A protein surface that mixes nonpolar side chains with carboxylates poses a double problem: a binder has to cover the former without stripping water from the latter and leaving them unpaired. The largely helical site considered here, on a HipA-like kinase domain-containing protein from Aeromonas, is such a surface.

Target sequence: MQDIQPKLLTVEPVPYHVTRIIEVMREGSTGARLCECHDGQLYVVKTLDEVTPRQLIAEWVCSHLAQAFGLMTPECRLVEGIPELMKLQGGHSFWDDDTVGFASRFHGNTMAVNMAMARATPSQLKTDILVFDVWIKNGDRTLSDLGGNVNLLFDTASAPPFVVFDHNLALLPEEEDIKIRSNHVFSGDNAGISLNDIATQDEYIERMVQAMSQLPQVIAAIPPHWREEANNQLGGGDIIDDVVMPLLGRFENHFWRWIEL

Starting binder, a 118-residue nanobody (VHH): EVKLVESGGGLVQPGGSLRLSCAASGFNFILYRMGWYRQTPGKQRDLVADILIELYTNYGDSVKGRFTISRDNTKNTVYLQMNSLKPEDTAVYYCAARRVGSEEPDYWGQGTQVTVSS

Co-folded model of the target and the binder:
Amino acid sequence: MQDIQPKLLTVEPVPYHVTRIIEVMREGSTGARLCECHDGQLYVVKTLDEVTPRQLIAEWVCSHLAQAFGLMTPECRLVEGIPELMKLQGGHSFWDDDTVGFASRFHGNTMAVNMAMARATPSQLKTDILVFDVWIKNGDRTLSDLGGNVNLLFDTASAPPFVVFDHNLALLPEEEDIKIRSNHVFSGDNAGISLNDIATQDEYIERMVQAMSQLPQVIAAIPPHWREEANNQLGGGDIIDDVVMPLLGRFENHFWRWIEL
Amino acid sequence: EVKLVESGGGLVQPGGSLRLSCAASGFNFILYRMGWYRQTPGKQRDLVADILIELYTNYGDSVKGRFTISRDNTKNTVYLQMNSLKPEDTAVYYCAARRVGSEEPDYWGQGTQVTVSS
Repeated sequence: MQDIQPKLLTVEPVPYHVTRIIEVMREGSTGARLCECHDGQLYVVKTLDEVTPRQLIAEWVCSHLAQAFGLMTPECRLVEGIPELMKLQGGHSFWDDDTVGFASRFHGNTMAVNMAMARATPSQLKTDILVFDVWIKNGDRTLSDLGGNVNLLFDTASAPPFVVFDHNLALLPEEEDIKIRSNHVFSGDNAGISLNDIATQDEYIERMVQAMSQLPQVIAAIPPHWREEANNQLGGGDIIDDVVMPLLGRFENHFWRWIEL
Repeated sequence: EVKLVESGGGLVQPGGSLRLSCAASGFNFILYRMGWYRQTPGKQRDLVADILIELYTNYGDSVKGRFTISRDNTKNTVYLQMNSLKPEDTAVYYCAARRVGSEEPDYWGQGTQVTVSS
């Protein structure tokens, strides 16, 4: 039995400054930008020009929860300066100059996981990722012989080499847990370890509780503009208090119903 | 050895306030929903309030708005702030710890008496 230890988070609330927009990423549907920040490193950046406020909140929250849950994930940051750079290049941003974006560290020597790599994933890790995705209601980690958008990278410099990313379609209360399972890359013939064992279920609950204990600092660092705009689009209430927290709290009661169906 | 040690009980007049504390040791505090229950003679023990990781709280209907539960995870301590106390709040108050996933508390304190009387 493997003793999984959640990673202690370091949440940086101060945005990095984008110094150069290199290109629009052609992969994926969001139009994310490859950017250089003041630290000289490359980041894949998403802003309110490309995605919704809810999707930025999902990226920020779920990237930190993945790390705290013990999954490998790219370093994430808040970033600023994109609207200013867009204006200097003759472009437009629909948002104020002080608007922040979400950035995920770019790793140039990675490749998207294909089906052969997905089948070769260690059984414990397959189930770790499946449980995490059901917990956060991420329905967008799919792959078949006909293709898909698996949102996993293979990076030989990582241990384990499988890196989770791209959680902008997570935290949707209307997603059904059983559909997330049935469409998941690590379901059916490609499933990992069994979840029918109560001891295994309890270990996952402990991982979720420990990850959640670190969530207040993550929430405190959410840019107020994202939360305000998400609340406006929600049409009343608060996206964190009324949607995200109840969804993530499902681990306490009746969480495992989806494995029995 | 698991220990739950309550303090802060006593006699108070109606409308007054008390603050209960429960110091916990011997288990991983963060994995437990910490709570306060109360019992009057001849009645069942009732949930007053509980809290998990400072994020998820429950209150009994009769205390909502008057009582506030909180916890300090660095001190392994849970608190109950009781305001606007009424004679019907008179009871023995017990600290309890319920591991996430359990249906009932695993550990109980010895209890502390709260008496609200003129």

All structures and binding effects below were computed, and none was measured experimentally. Numbering runs sequentially along each chain and follows no antibody convention. Each variant carried one binder substitution and was compared with the working design, the best sequence up to that point.

## Variant 1: Tyr56His

Tyr56, in CDR2, lay against target Met212, Met245 and Gly249 and hydrogen-bonded to the backbone of the last two. With histidine in its place, computed binding went down. His56 only grazed target Glu252, suggesting that the smaller, more polar ring could not cover the methionine patch.

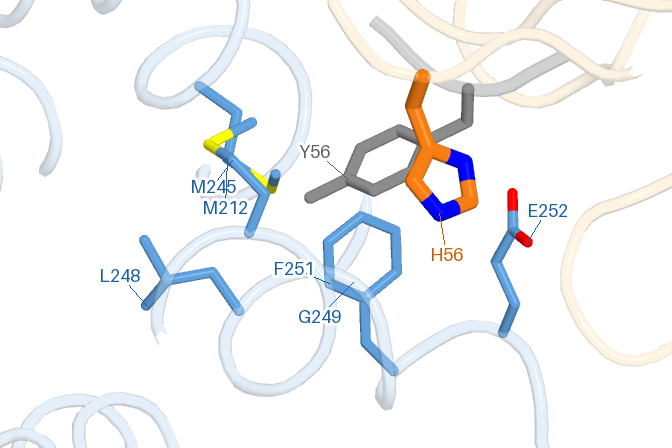
Tyr56His near target Met212, Met245, Gly249 and Glu252, with the old side chain gray, the new one orange and target residues blue. In every panel, a dashed line is a polar contact in that particular model; only those that persist from model to model count as bonds in the text.

## Variant 2: Leu55Gly

Glycine replaced Leu55, a CDR2 residue resting on target Met212, Pro216 and Met245. The variant underperformed in silico. Gly55 made no lasting contact, so lost nonpolar packing was the likely cost, perhaps compounded by a more flexible loop.

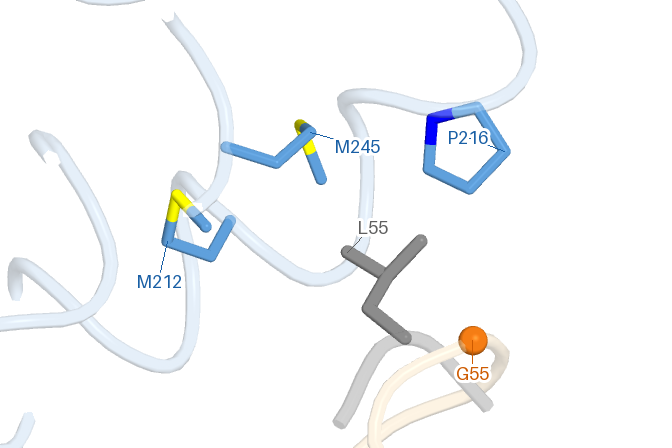
Leu55Gly beside target Met212, Pro216 and Met245.

## Variant 3: Tyr56Met

Tyr56, with its contacts to target Met212, Met245 and Gly249, was changed to methionine. Computed binding was essentially unchanged, and tyrosine was retained. Met56 touched the same three residues without the hydrogen bonds, implying that a long nonpolar side chain could suffice here.

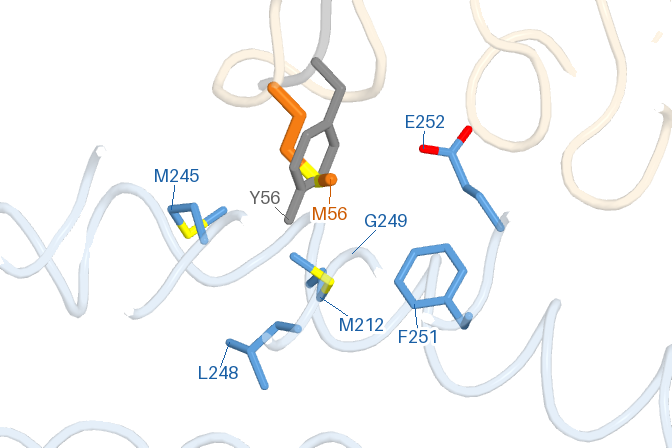
Tyr56Met with target Met212, Met245 and Gly249.

## Variant 4: Tyr56Arg

Arginine was substituted for the same tyrosine, which covered the two target methionines and Gly249. This variant scored below the working design. Arg56 kept the Gly249 contact and the hydrogen bond to the Met245 backbone and formed a salt bridge with target Glu252, but packed against neither methionine. Binder Arg98 lost its own bridge to Glu252, while binder Leu31 reached target Asp202. One ion pair apparently just replaced another, leaving the lost packing uncompensated.

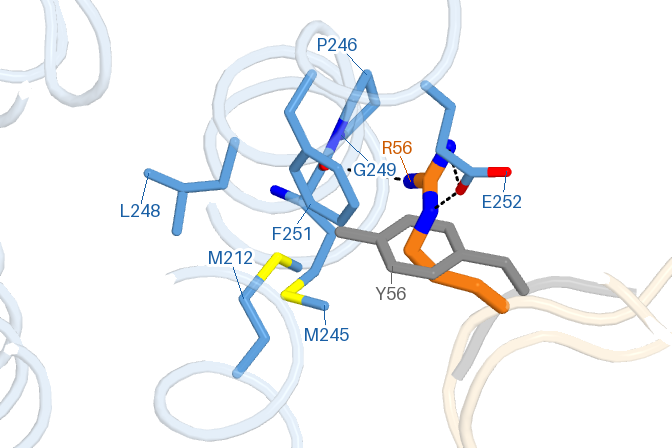
Tyr56Arg among target Met212, Met245, Gly249 and Glu252.

## Variant 5: Leu31Phe

In CDR1, Leu31 contacted target Glu206 and Val209. The phenylalanine variant scored about level with the working design and was not adopted. Phe31 met the same two residues, so its extra bulk seemed to find nothing further to cover.

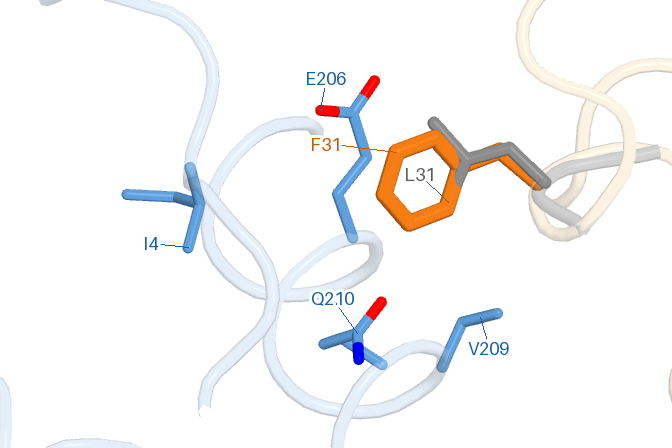
Leu31Phe next to target Glu206 and Val209.

## Variant 6: Tyr56Val

Valine took the place of Tyr56, whose ring spanned target Met212, Met245 and Gly249. Computed binding went down sharply. Val56 merely brushed the methionines and made neither backbone hydrogen bond. Although nonpolar, it was probably too short to fill the space.

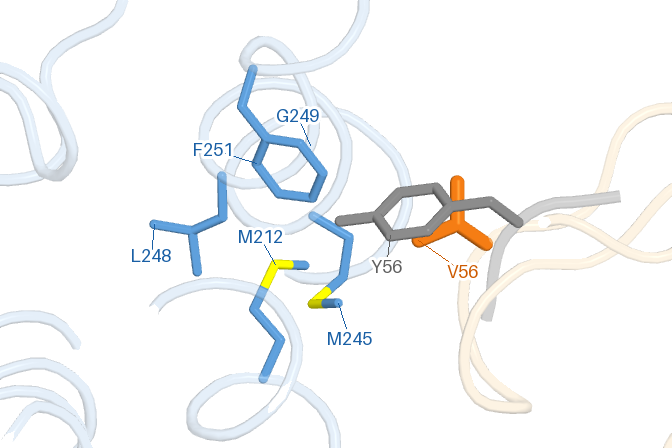
Tyr56Val shown with target Met212, Met245 and Gly249.

## Variant 7: Asn28Lys

Asn28, in CDR1, had no consistent partner on the target. With lysine there, the variant outperformed the starting sequence in silico and became the working design. Lys28 formed a salt bridge with target Glu206, its length and positive charge presumably engaging a carboxylate that asparagine could not.

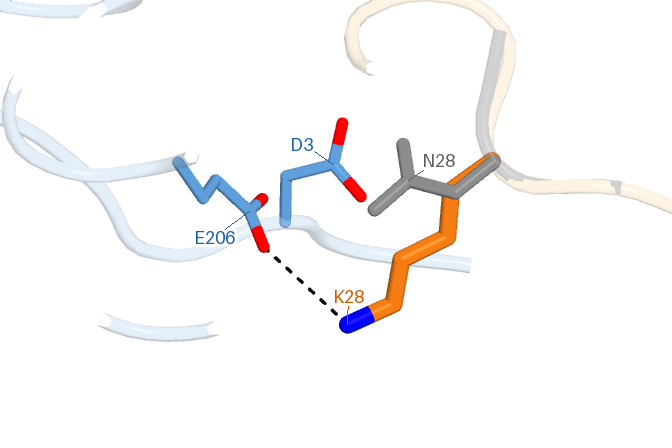
Asn28Lys near target Asp3 and Glu206, with the old binder superimposed on the new pose.

## Variant 8: Arg99Gly

In the new working design, Arg99 of CDR3 formed a salt bridge with target Asp202. When it was changed to glycine, computed binding went down. Gly99 held no stable contact, pointing to the missing ion pair as the cause, although added loop flexibility may have contributed.

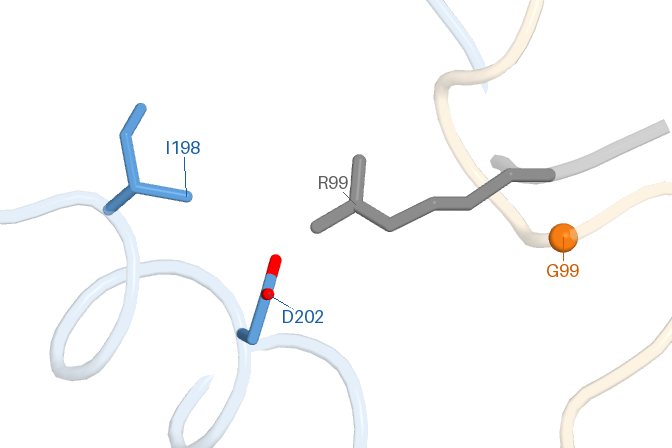
Arg99Gly alongside target Ile198 and Asp202.

## Variant 9: Ile53Thr

Ile53, in CDR2, leaned on target Met212 and was replaced by threonine. The variant scored above the working design, and Thr53 was carried forward with Lys28. Thr53 sat against target Ser213. Binder Ile30 gained contacts with target Glu206 and Gln210, and binder Glu54 with target Pro216, while binder Leu55 left Met212. A smaller but still branched side chain may have let both loops settle more favorably against the helix.

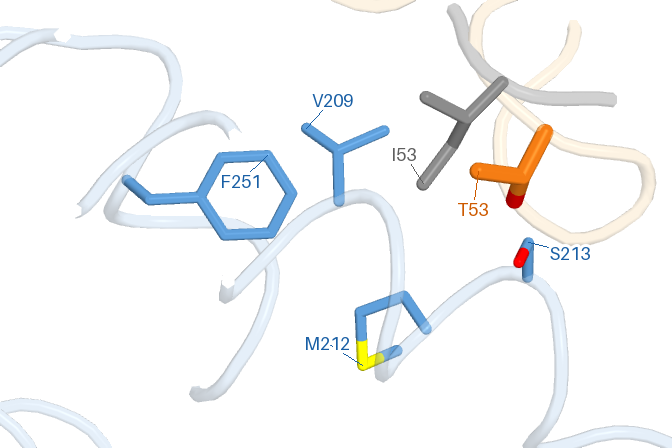
Ile53Thr with target Val209, Met212 and Ser213.

## Variant 10: Arg33His

Histidine replaced Arg33, the CDR1 residue salt-bridged to target Glu252. The resulting design underperformed in silico. His33 still touched and hydrogen-bonded to Glu252, but binder Leu52 lost its contact with that glutamate and binder Arg98 its salt bridge. Binder Gly101 exchanged a backbone-to-backbone hydrogen bond with Glu252 for another to the same residue. A mostly neutral histidine was probably a poor stand-in for a full positive charge.

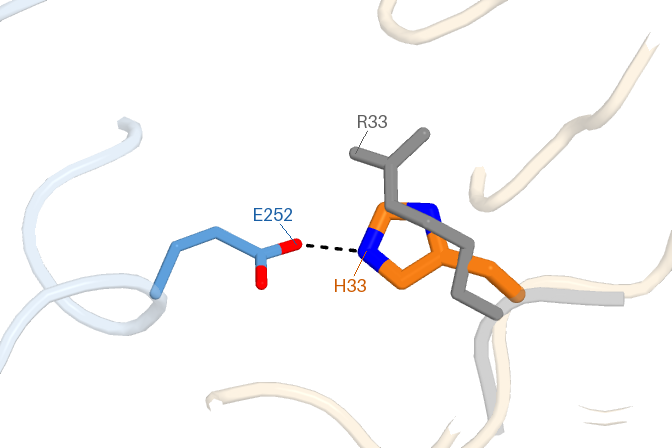
Arg33His beside target Glu252.

## Variant 11: Leu52Thr

Leu52, in CDR2, nestled against target Val209, Phe251 and Glu252. The threonine variant scored far below the working design. No reliable bound arrangement was predicted, so its contacts could not explain the result. The earlier structure suggested that a short, polar residue would leave this largely nonpolar spot poorly filled.

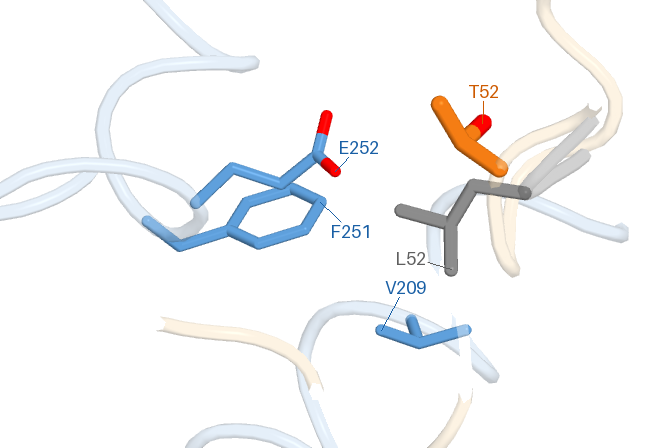
Leu52Thr near target Val209, Phe251 and Glu252, with the variant superimposed on the earlier design's pose.

## Variant 12: Thr53Ser

Thr53, which contacted target Ser213, was changed to serine, removing one methyl group. Computed binding went down steeply. Ser53 had no persistent target contact. Threonine's branch may have supplied both packing and backbone restraint, without the bulk of isoleucine.

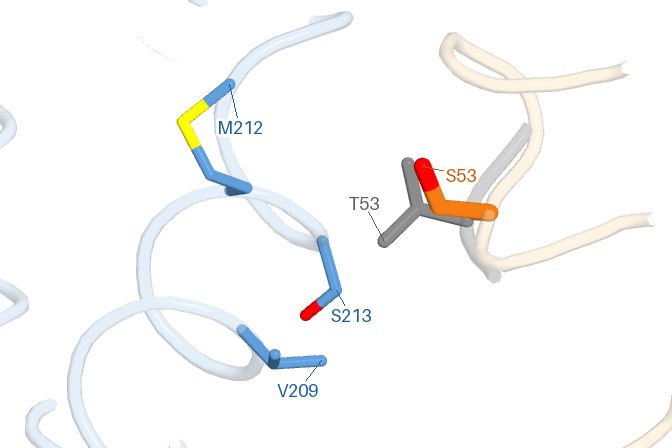
Thr53Ser shown with target Val209, Met212 and Ser213.

## Variant 13: Leu52Phe

Phenylalanine was substituted for Leu52, the neighbor of target Val209, Phe251 and Glu252. Computed binding held roughly steady, and leucine stayed. Phe52 kept all three contacts. Binder Leu55 regained target Met212, whereas binder Ile30, Glu54 and Val100 parted from target Gln210, Pro216 and Ile205, respectively. The site appeared to accept a larger hydrophobic residue through rearrangements that brought no net benefit.

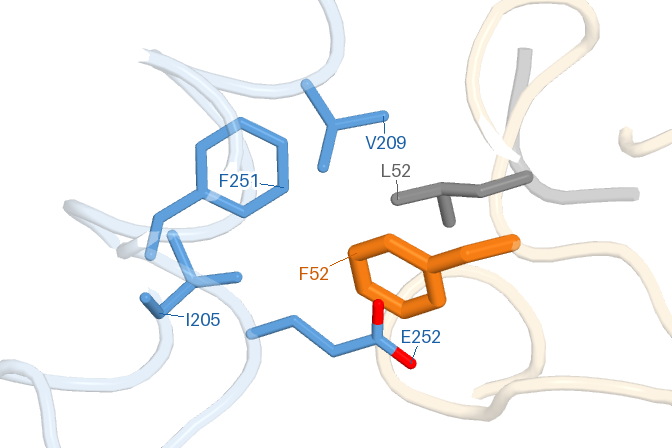
Leu52Phe among target Ile205, Val209, Phe251 and Glu252.

## Variant 14: Val100Arg

Val100, in CDR3, touched target Ile205 and Glu252. With arginine at this position, the variant underperformed the working design in silico. Arg100 preserved both contacts and added a hydrogen bond to target Gln201 and a salt bridge to target Asp202, but binder Arg98 lost its bridge to Glu252. That loss, possibly reflecting repulsion among three consecutive arginines, may have outweighed the additions.

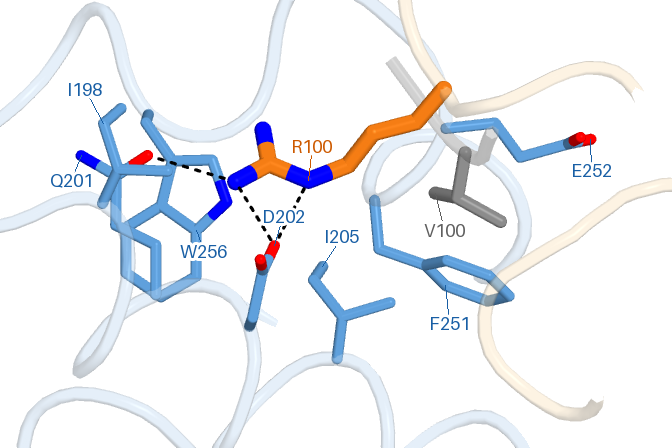
Val100Arg with target Gln201, Asp202, Ile205 and Glu252.

## Variant 15: Arg99Lys

Lysine replaced Arg99, the CDR3 partner of target Asp202. Computed binding went up, and the substitution was kept. Lys99 made the same salt bridge as arginine, so the contacts did not account for the gain.

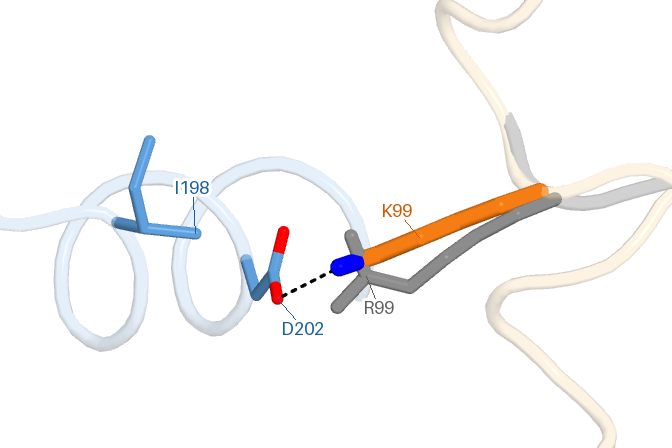
Arg99Lys next to target Ile198 and Asp202.

## The resulting design and the preferences of the site

The best design overall was Asn28Lys/Ile53Thr/Arg99Lys. It scored far above the starting nanobody, and its interface was predicted with confidence.

Final sequence: EVKLVESGGGLVQPGGSLRLSCAASGFKFILYRMGWYRQTPGKQRDLVADILTELYTNYGDSVKGRFTISRDNTKNTVYLQMNSLKPEDTAVYYCAARKVGSEEPDYWGQGTQVTVSS

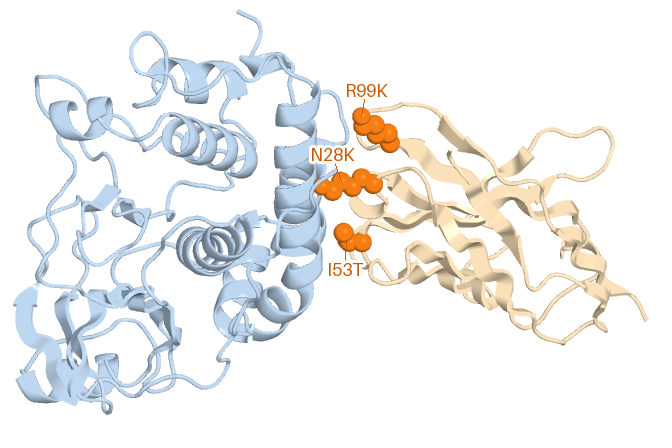
The whole final complex, with the target pale blue, the binder pale orange and the Asn28Lys/Ile53Thr/Arg99Lys side chains as orange spheres.

The predictions favored a binder that covered the target's nonpolar surface with CDR2. Position 52 called for a sizeable hydrophobic residue, leucine or phenylalanine, against target Val209 and Phe251. Leucine suited position 55, finally lying on target Leu215, Pro216 and Met245. Position 56 needed a long, largely nonpolar side chain, tyrosine or methionine, over target Met212, Met245 and Gly249. At position 53, beside target Ser213, threonine was preferred to both isoleucine and serine.

Around that patch, the predictions favored positive charges facing the target's carboxylates: binder Lys28 with Glu206 and, in the final model, Asp3; binder Arg33 and Arg98 with Glu252; and binder Lys99, in preference to arginine, with Asp202. Binder Ile30, Leu31 and Val100 added packing along the helix. The changes predicted to be worth avoiding were glycine at 55 or 99, a short or strongly polar residue at 52 or 56, serine at 53, and histidine at 33. Extra arginines at 56 or 100 were also disfavored, each gaining a salt bridge while binder Arg98 lost its own to target Glu252.